The difficulty with this site is that it asks for two kinds of chemistry at once. The target is an HTH family transcriptional regulator protein, or perhaps one domain of it; proteins with this fold typically bind DNA. One part of the site is greasy, with I11 and I15 on a helix and I99, I101 and F111 on strands. Around it lie charged residues (K10, D31, R95, E102, E103) and a C-terminal stretch, H113 to M117, that offers backbone polar groups as well as side chains. A binder has to cover the grease without leaving the polar groups unsatisfied.

Target sequence: MSAKKSFRPKILQTIRQANDNGDAAAAFYEDRRKWAEYLVAMPGLSDRAFRVGYWLSRRMNGDDKCCWYSVPGIAERMGKSERSIRYGIAELRERNVLIVIEEKGKQNCYFLHAPFM

The binder was a 90-residue helical miniprotein. In its starting model, helix 1 put L4, L7 and Q8 against the target's T14 to A18 stretch, with R15 in a salt bridge to D23. Helix 2 ran from Q28, near P115, through Y32, N33 and K35 around N96 and H113, to L39 and I42 on the isoleucines.

Starting binder sequence: NVLLFILQLVNKILRKLGPKTEEERKLQEAVYNLKGKVLETIAKNSDSPDEELEKKVFESLKKVYEAYIKKKGKDEEIKKLYEKAKKAIQ

This is the structural model for those sequences.
């Protein structure tokens, strides 16, 4: 993913400063894998929500630990309607497994969220 | 910056908290929800700091910190982060 060389939201800098206590990128990739397993085992989580969550998680790297995409951009890349993407994201937010940071005029920023992260 | 210290603290609590009781699970959920609010506040404050919102977030932090110490006991790492946030809000 080429996001490292493009725009970085200010919130990424703040989060990296707050989390900069020697954590290696390998620890994030392990947490990302555990997060996916956590969703697989989650009762009642829809397939739509899981697919959206998994898609987003694979666009995150160990340096940023998040990704950014507009809902239209996700929909285009996944071949889904924008409404379907919004429903999937809303379900993930309701289950407290995804944090979505929305800023006016900017792409959304997505963070994985689980009790062990 | 106070929000930075708050985020550091909630992250540390979440890593250390391994809930075994219903009360500990409820605390985990509260800290989890606070982390979401902290991140949203950081995004909002990127253009225009809001000291009253920061104070509200800190009061929520104080409650979860006190609950954590009551349930888990002495923790110097957590205490140091809390004192940094407390100093920063003053």
């Amino acid at each position: 993913m080429s996001a490292k060389k493009s725009f970085r939201p200010k919130i990424l800098q703040t989060i990296r400063q707050a989390n900069d206590n020697g954590d290696a990128a390998a620890a994030f990739y392990e947490d990302r894998r555990k997060w996916a397993e956590y969703l697989v085992a989650m009762p009642g989580l829809s397939d739509r929500a899981f697919r959206v969550g998994y898609w987003l998680s694979r666009r995150m790297n160990g340096d940023d630990k998040c990704c950014w995409y507009s809902v239209p951009g996700i929909a285009e890349r996944m071949g889904k309607s924008e409404r379907s993407i919004r429903y999937g994201i809303a379900e993930l937010r309701e289950r407290n497994v995804l944090i979505v940071i929305e800023e006016k005029g900017k792409q959304n920023c997505y963070f994985l969220h689980a009790p062990f992260m | 910056n106070v929000l930075l210290f708050i985020l550091q603290l909630v992250n540390k609590i979440l890593r250390k908290l391994g809930p075994k009781t219903e009360e500990e699970r409820k605390l985990q959920e509260a800290v989890y929800n606070l982390k979401g609010k902290v991140l949203e506040t950081i995004a909002k404050n990127s253009d225009s700091p809001d000291e009253e919102l920061e104070k509200k977030v800190f009061e929520s932090l104080k409650k979860v910190y006190e609950a954590y110490i009551k349930k888990k006991g002495k923790d110097e790492e957590i205490k140091k982060l809390y004192e940094k946030a407390k100093k920063a809000i003053q």

Everything below, structures and outcomes alike, was computed by a structure prediction model, and none of it has been confirmed by experiment. Each variant was compared with the parent sequence, meaning the best design up to that point.

L39Q+E40Y, on the binder's helix 2, was predicted to be a loss for binding. In the parent sequence L39 sat against the target's I15 and I99, while E40 only brushed I101. The variant gave no reliable pose, so its new contacts can't be read. A polar amide is a poor replacement for leucine between two isoleucines, which may be part of the reason, but E40Y changed too. The parent sequence stayed as it was.

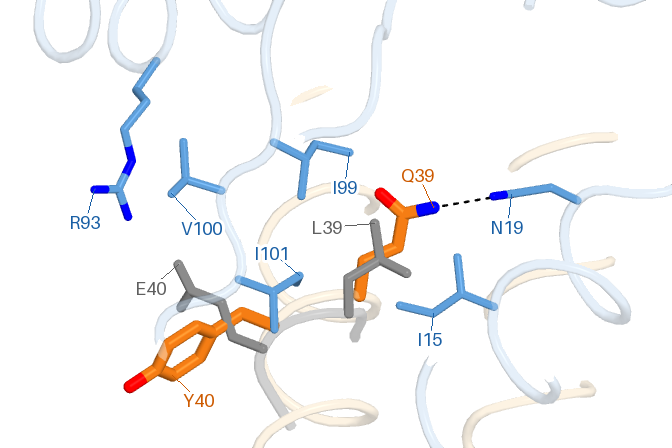
L39Q and E40Y on the binder, with the old side chains in gray, the new ones in orange and target residues including I15, I99 and I101 in blue. In every panel, a dashed line is a polar contact in that particular model; the text follows the consensus of the predictions, so the two can differ.

N11S+L39E+A43N came next, with one mutation on helix 1 and two on helix 2. The thing to know about this trio is that it was predicted to weaken the interaction with the target. N11 had hydrogen-bonded to the target's N19, L39 had covered I15 and I99, and A43 had made only marginal contact with I11 and I101. The model wasn't sure where the variant sat. Glutamate at 39 would put a charge where the target is greasy, a plausible cost, though not one separable from the other two. None of the three was kept.

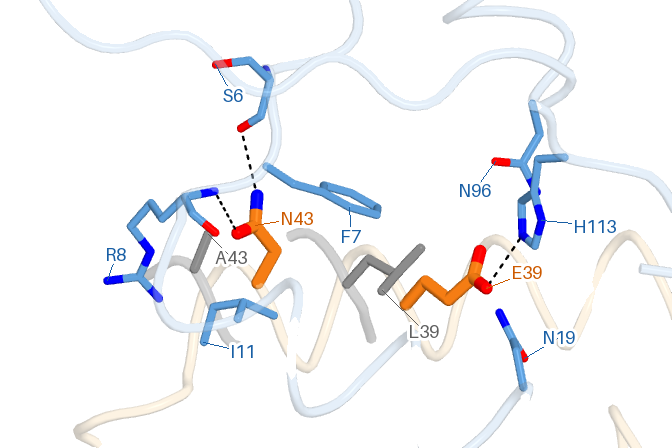
L39E and A43N on the binder, with target residues including I11, N19, N96 and H113.

Against the target, the N33S+K35L+E40Y variant was predicted to perform worse than the parent sequence. All three positions are on helix 2. N33 had hydrogen-bonded to the target's N96, K35 had lain against H113, and E40 had little to do beyond grazing I101. With no dependable pose, the new contacts are unknown. Serine is shorter than asparagine and may not have reached N96, but the variant doesn't say which change mattered. The parent sequence was unchanged.

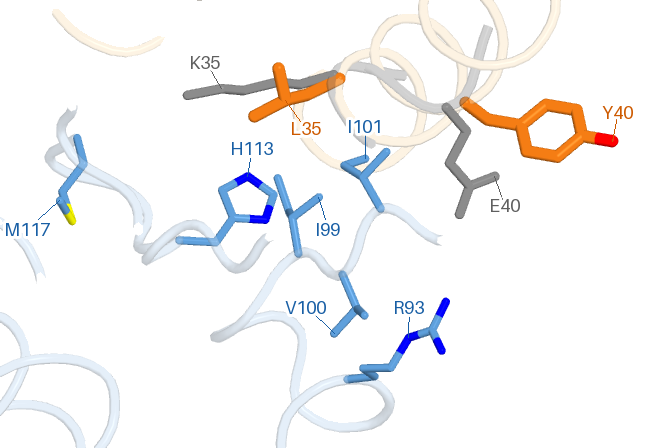
K35L and E40Y, with the variant laid onto the earlier design's pose, near the target's I99, I101, H113 and M117.

A43Q, a single mutation on helix 2, was predicted to be a gain for binding. A43 had just touched the target's I11 and I101; Q43 touched both about as lightly and added V100. The modelled hydrogen bond from N33 to N96 disappeared, so the contacts only partly account for the gain. The longer side chain may simply have filled space that alanine left open. A43Q was carried forward into the parent sequence.

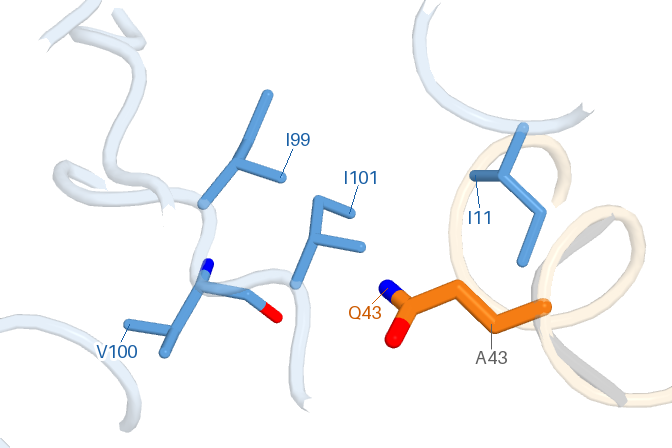
A43Q, with the old binder laid onto the new pose, near the target's I11, I99, V100 and I101.

Next was E24D+Y32F+K35Y, all on helix 2. The thing to know about it is that it was predicted to weaken the interaction with the target by a large margin. E24 had no steady contact to lose. Y32 had hydrogen-bonded to the backbone of N96 and lain against N96, H113, A114 and P115, while K35 had covered H113 and hydrogen-bonded to the backbone of M117. The variant's pose was too uncertain to interpret. Phenylalanine lacks tyrosine's hydroxyl and tyrosine lacks lysine's charge, so either swap could have hurt. The parent sequence kept its original residues.

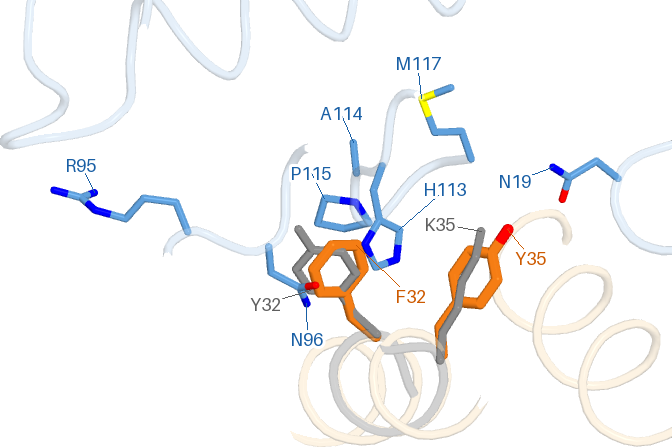
Y32F and K35Y, with the variant laid onto the earlier design's pose, near the target's N96, H113, P115 and M117.

Against the target, the L7I+K35Y+G36S variant was predicted to perform worse than the parent sequence. The binder settled into a different pose. I7, on helix 1, kept A18 but lost I15. On helix 2, Y35 gave up H113 and the M117 backbone and lay on F111 instead, and S36 moved from the edge of N96 and H113 onto I101. The new greasy contacts apparently didn't repay the lost polar one, though with the whole pose shifted no single mutation can be blamed. All three were dropped.

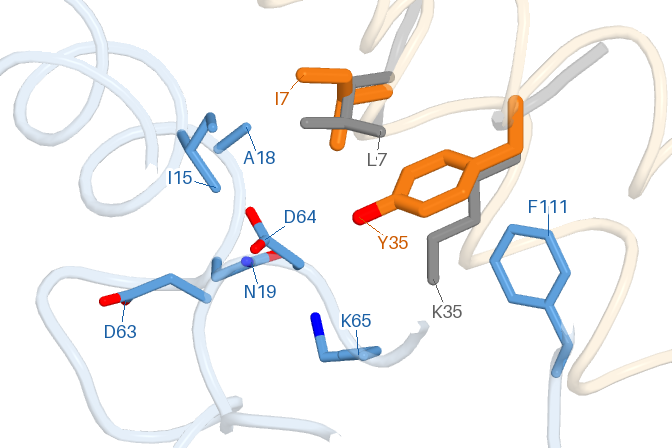
K35Y and L7I, with the old binder laid onto the new pose, near the target's I15, A18 and F111.

R15G+Q28F+G36A was predicted to be a loss for binding. R15, near the end of helix 1, had formed salt bridges with the target's D23 and D31; Q28 had rested on P115; G36 had skimmed N96 and H113. The model did not settle on a pose. Glycine has no side chain to offer those two acids, so losing the charge is a reasonable suspect, but the other two changes came with it. The parent sequence stood.

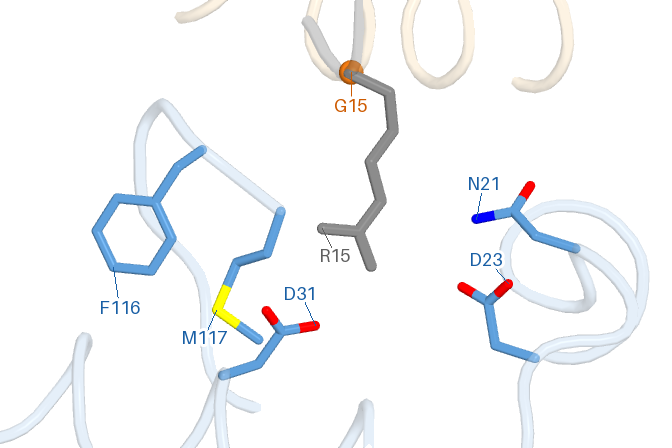
R15G, with the variant laid onto the earlier design's pose, near the target's D23, D31, F116 and M117.

Q28M tested position 28 alone. The thing to know about Q28M is that it was predicted to weaken the interaction with the target a great deal. Q28, at the start of helix 2, had lain against P115, and the variant's own contacts couldn't be placed with confidence. Methionine is about as long as glutamine but has no amide, so the missing polarity is the likelier problem. Q28 stayed.

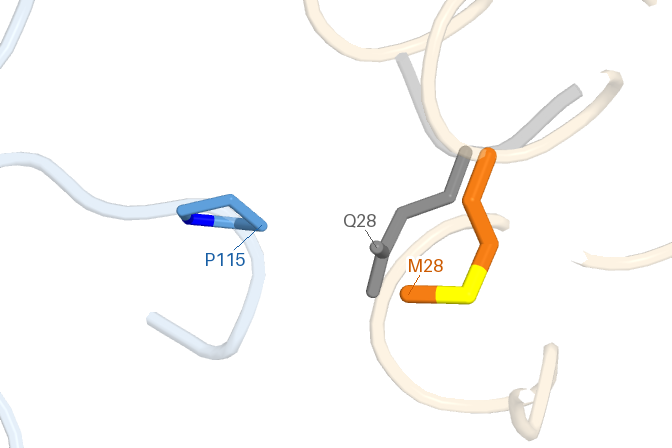
Q28M on the binder, next to the target's P115.

Against the target, the L7F+R15F variant was predicted to perform far worse than the parent sequence. Both mutations were on helix 1, where L7 had covered I15 and A18 and R15 had paired with D23 and D31. No firm pose came out. F15 can't form a salt bridge, and F7 is bulkier than the leucine it replaced; the pair doesn't show which cost more. Neither was kept.

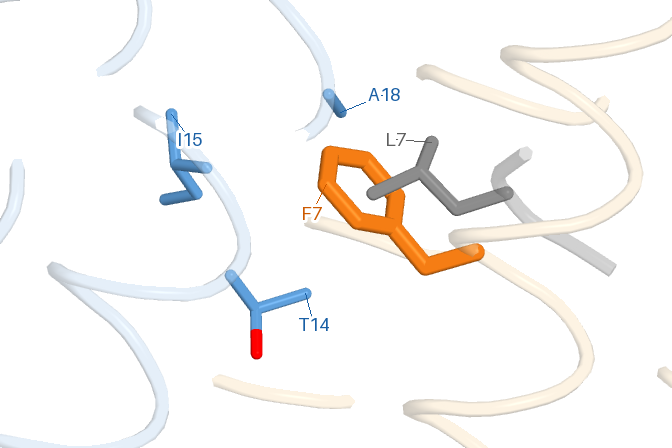
L7F on the binder, near the target's T14, I15 and A18.

R15K+Y32R+S46E was predicted to be a large loss for binding. Lysine kept the positive charge facing D23 and D31. Y32R removed the aromatic ring from the N96 to P115 region, and S46E put an acid where serine had lain on the target's I11. The pose was again unclear. Losing the ring and placing a charge over an isoleucine both look unfavorable, but the variant can't rank them. The parent sequence went on unchanged.

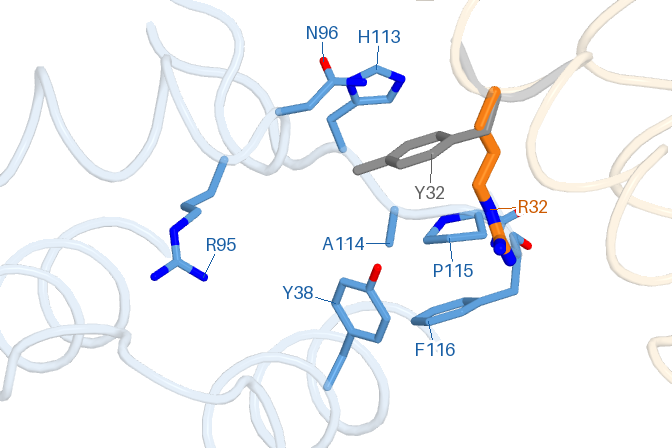
Y32R, with the variant laid onto the earlier design's pose, near the target's R95, N96, H113 and P115.

For Q8D+K35N+Q43V, the thing to know is that it was predicted to weaken the interaction with the target severely. Q8, on helix 1, had sat on A18; K35 had held H113 and the M117 backbone; Q43 had lightly touched I11, V100 and I101. Where the new side chains went is uncertain. Asparagine is shorter than lysine and uncharged, which may have cost the reach to M117, though the other two mutations could have contributed. None was adopted.

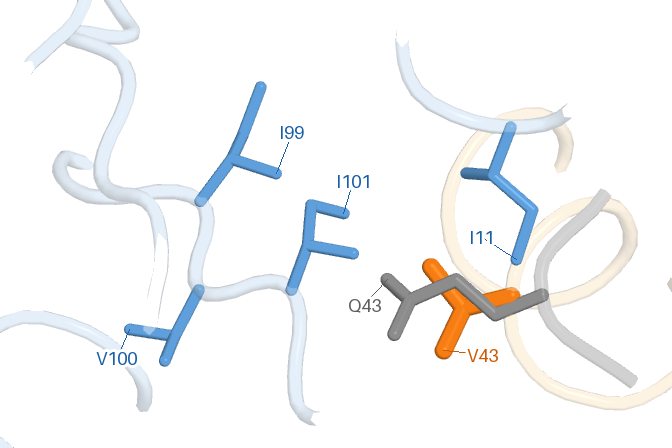
Q43V, with the variant laid onto the earlier design's pose, near the target's I11, I99, V100 and I101.

Against the target, the Y32F variant, this time a single mutation, was predicted to perform on par with the parent sequence. F32 kept every packing contact Y32 had made, with N96, H113, A114 and P115, and lost only the hydrogen bond to the N96 backbone. In this background the ring seems to have done most of the work. With no advantage predicted, Y32 was retained.

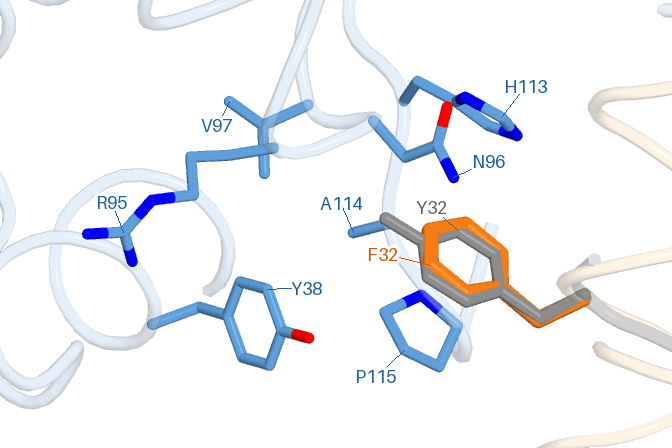
Y32F on the binder, near the target's N96, H113, A114 and P115.

G36R+E40L+S46I, all on helix 2, was predicted to be a large gain for binding. R36 hydrogen-bonded to N96 and lay along I99, where glycine had barely made contact. L40 covered I101, which the glutamate had not steadily touched. I46 kept I11 and added K10. On helix 1, Q8 gained a hydrogen bond to the A18 backbone and K12 a salt bridge with D23, while L7 lost A18 and N11 lost its hydrogen bonds. Greasy side chains facing isoleucines are a natural match, though the three were never separated. All three joined the parent sequence.

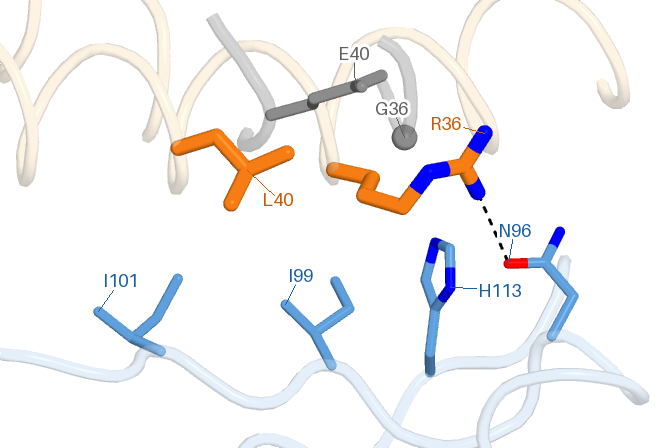
G36R and E40L on the binder, near the target's N96, I99, I101 and H113.

Y32F was then tried in the new background. The thing to know about Y32F here is that it was predicted to weaken the interaction with the target by a wide margin. F32 still lay on N96 and H113 and picked up I99, but lost A114, P115 and the hydrogen bond to the N96 backbone. Hydrogen bonds from Q8, N33 and K35 went too. The missing hydroxyl probably mattered, but the same loss had cost nothing earlier, so its price seems to depend on the surrounding contacts. Y32 stayed.

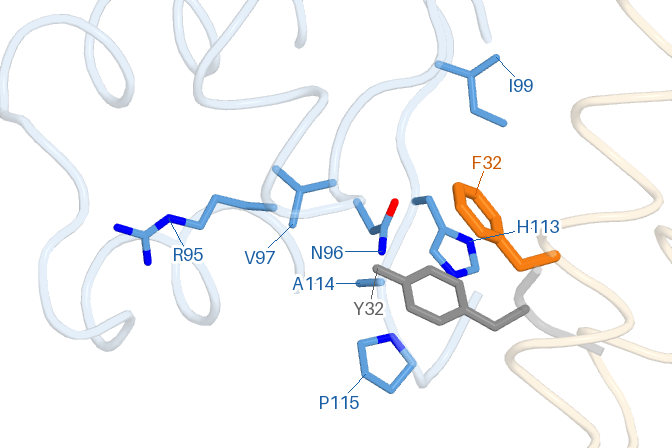
Y32F in the updated parent sequence, near the target's N96, I99, H113 and P115.

Against the target, the D47E+I69V variant was predicted to perform better than the parent sequence. The contacts don't explain it. D47, at the end of helix 2, had a salt bridge with the target's K10, and E47 had no steady contact at all. Position 69, on helix 3, touched nothing on the target before or after. Both mutations were carried forward.

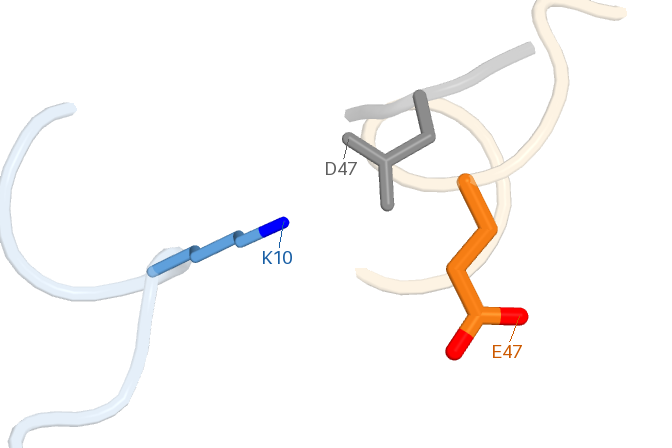
D47E on the binder, near the target's K10.

Y32F, repeated on this updated parent sequence, was predicted to be a large loss for binding. F32 kept N96, H113 and A114 but lost P115 and the hydrogen bond to the N96 backbone. Q8 lost its bond to the A18 backbone, R36 left I99 and came near the target's R93, and E47 came near E103. Those like charges may have added to the cost of the missing hydroxyl. Tyrosine was kept.

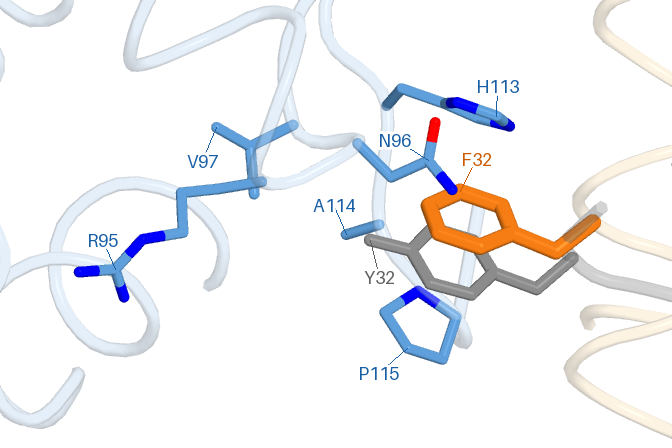
Y32F in the parent sequence carrying D47E and I69V, near the target's N96, H113, A114 and P115.

R25I changed a helix 2 residue that had no steady target contact. The thing to know about R25I is that it was predicted to weaken the interaction with the target strongly, even though I25 touched nothing either. The contacts offer no explanation, and R25 was kept.

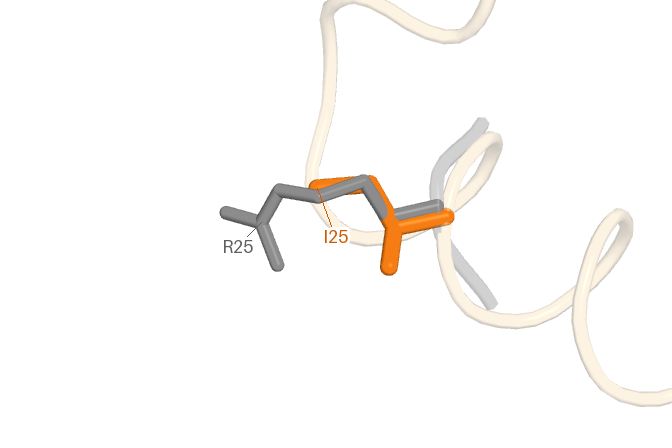
R25I on the binder, with no target residue close enough to be drawn.

The overall best was therefore the D47E+I69V variant, which also carried A43Q, G36R, E40L and S46I. It was predicted to bind far better than the starting design, with a confidently modelled interface.

Final binder sequence: NVLLFILQLVNKILRKLGPKTEEERKLQEAVYNLKRKVLLTIQKNIESPDEELEKKVFESLKKVYEAYVKKKGKDEEIKKLYEKAKKAIQ

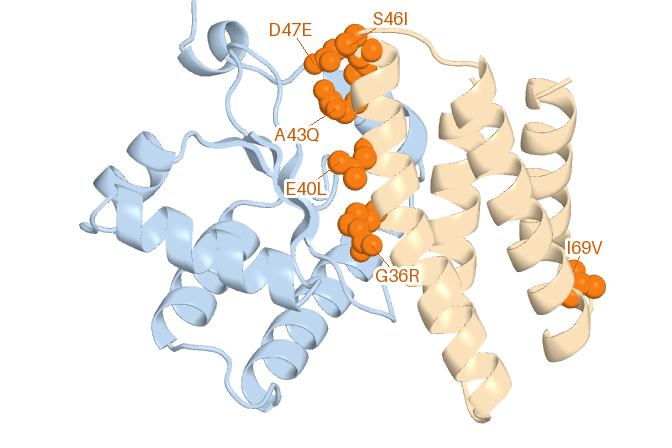
The whole final complex, with the target in pale blue, the binder in pale orange and the side chains that differ from the start as orange spheres.

As for what this target wants, the predictions favor a greasy stripe on helix 2 with polar groups beside it. Leucine at 39 and 40 and isoleucine at 42 and 46 cover I11, I99, I101 and F111. Polar or charged residues at 39, and glutamate at 46, appeared only in losing combinations, as did tyrosine at 40. At 43, glutamine was predicted to help on its own, while asparagine and valine appeared only in combinations that lost.

Around N96 and the C-terminal stretch, the predictions favor side chains that can hydrogen-bond: Q28, Y32, N33, K35 and R36. The evidence is firmest at 28, where methionine alone was costly, and at 32, where losing the hydroxyl was neutral once but very costly in both later backgrounds. Every replacement tried at K35 came in a losing group, so keeping lysine is sensible but unproven.

On helix 1, the predictions favor leucine at 7, glutamine at 8 and arginine at 15, facing A18 and the acids D23 and D31. Every change there lost, but always in company. The things to avoid are charge over the isoleucines, an uncharged residue facing the acids, and the assumption that a position without contacts is free to change: R25I was predicted to be costly without touching the target.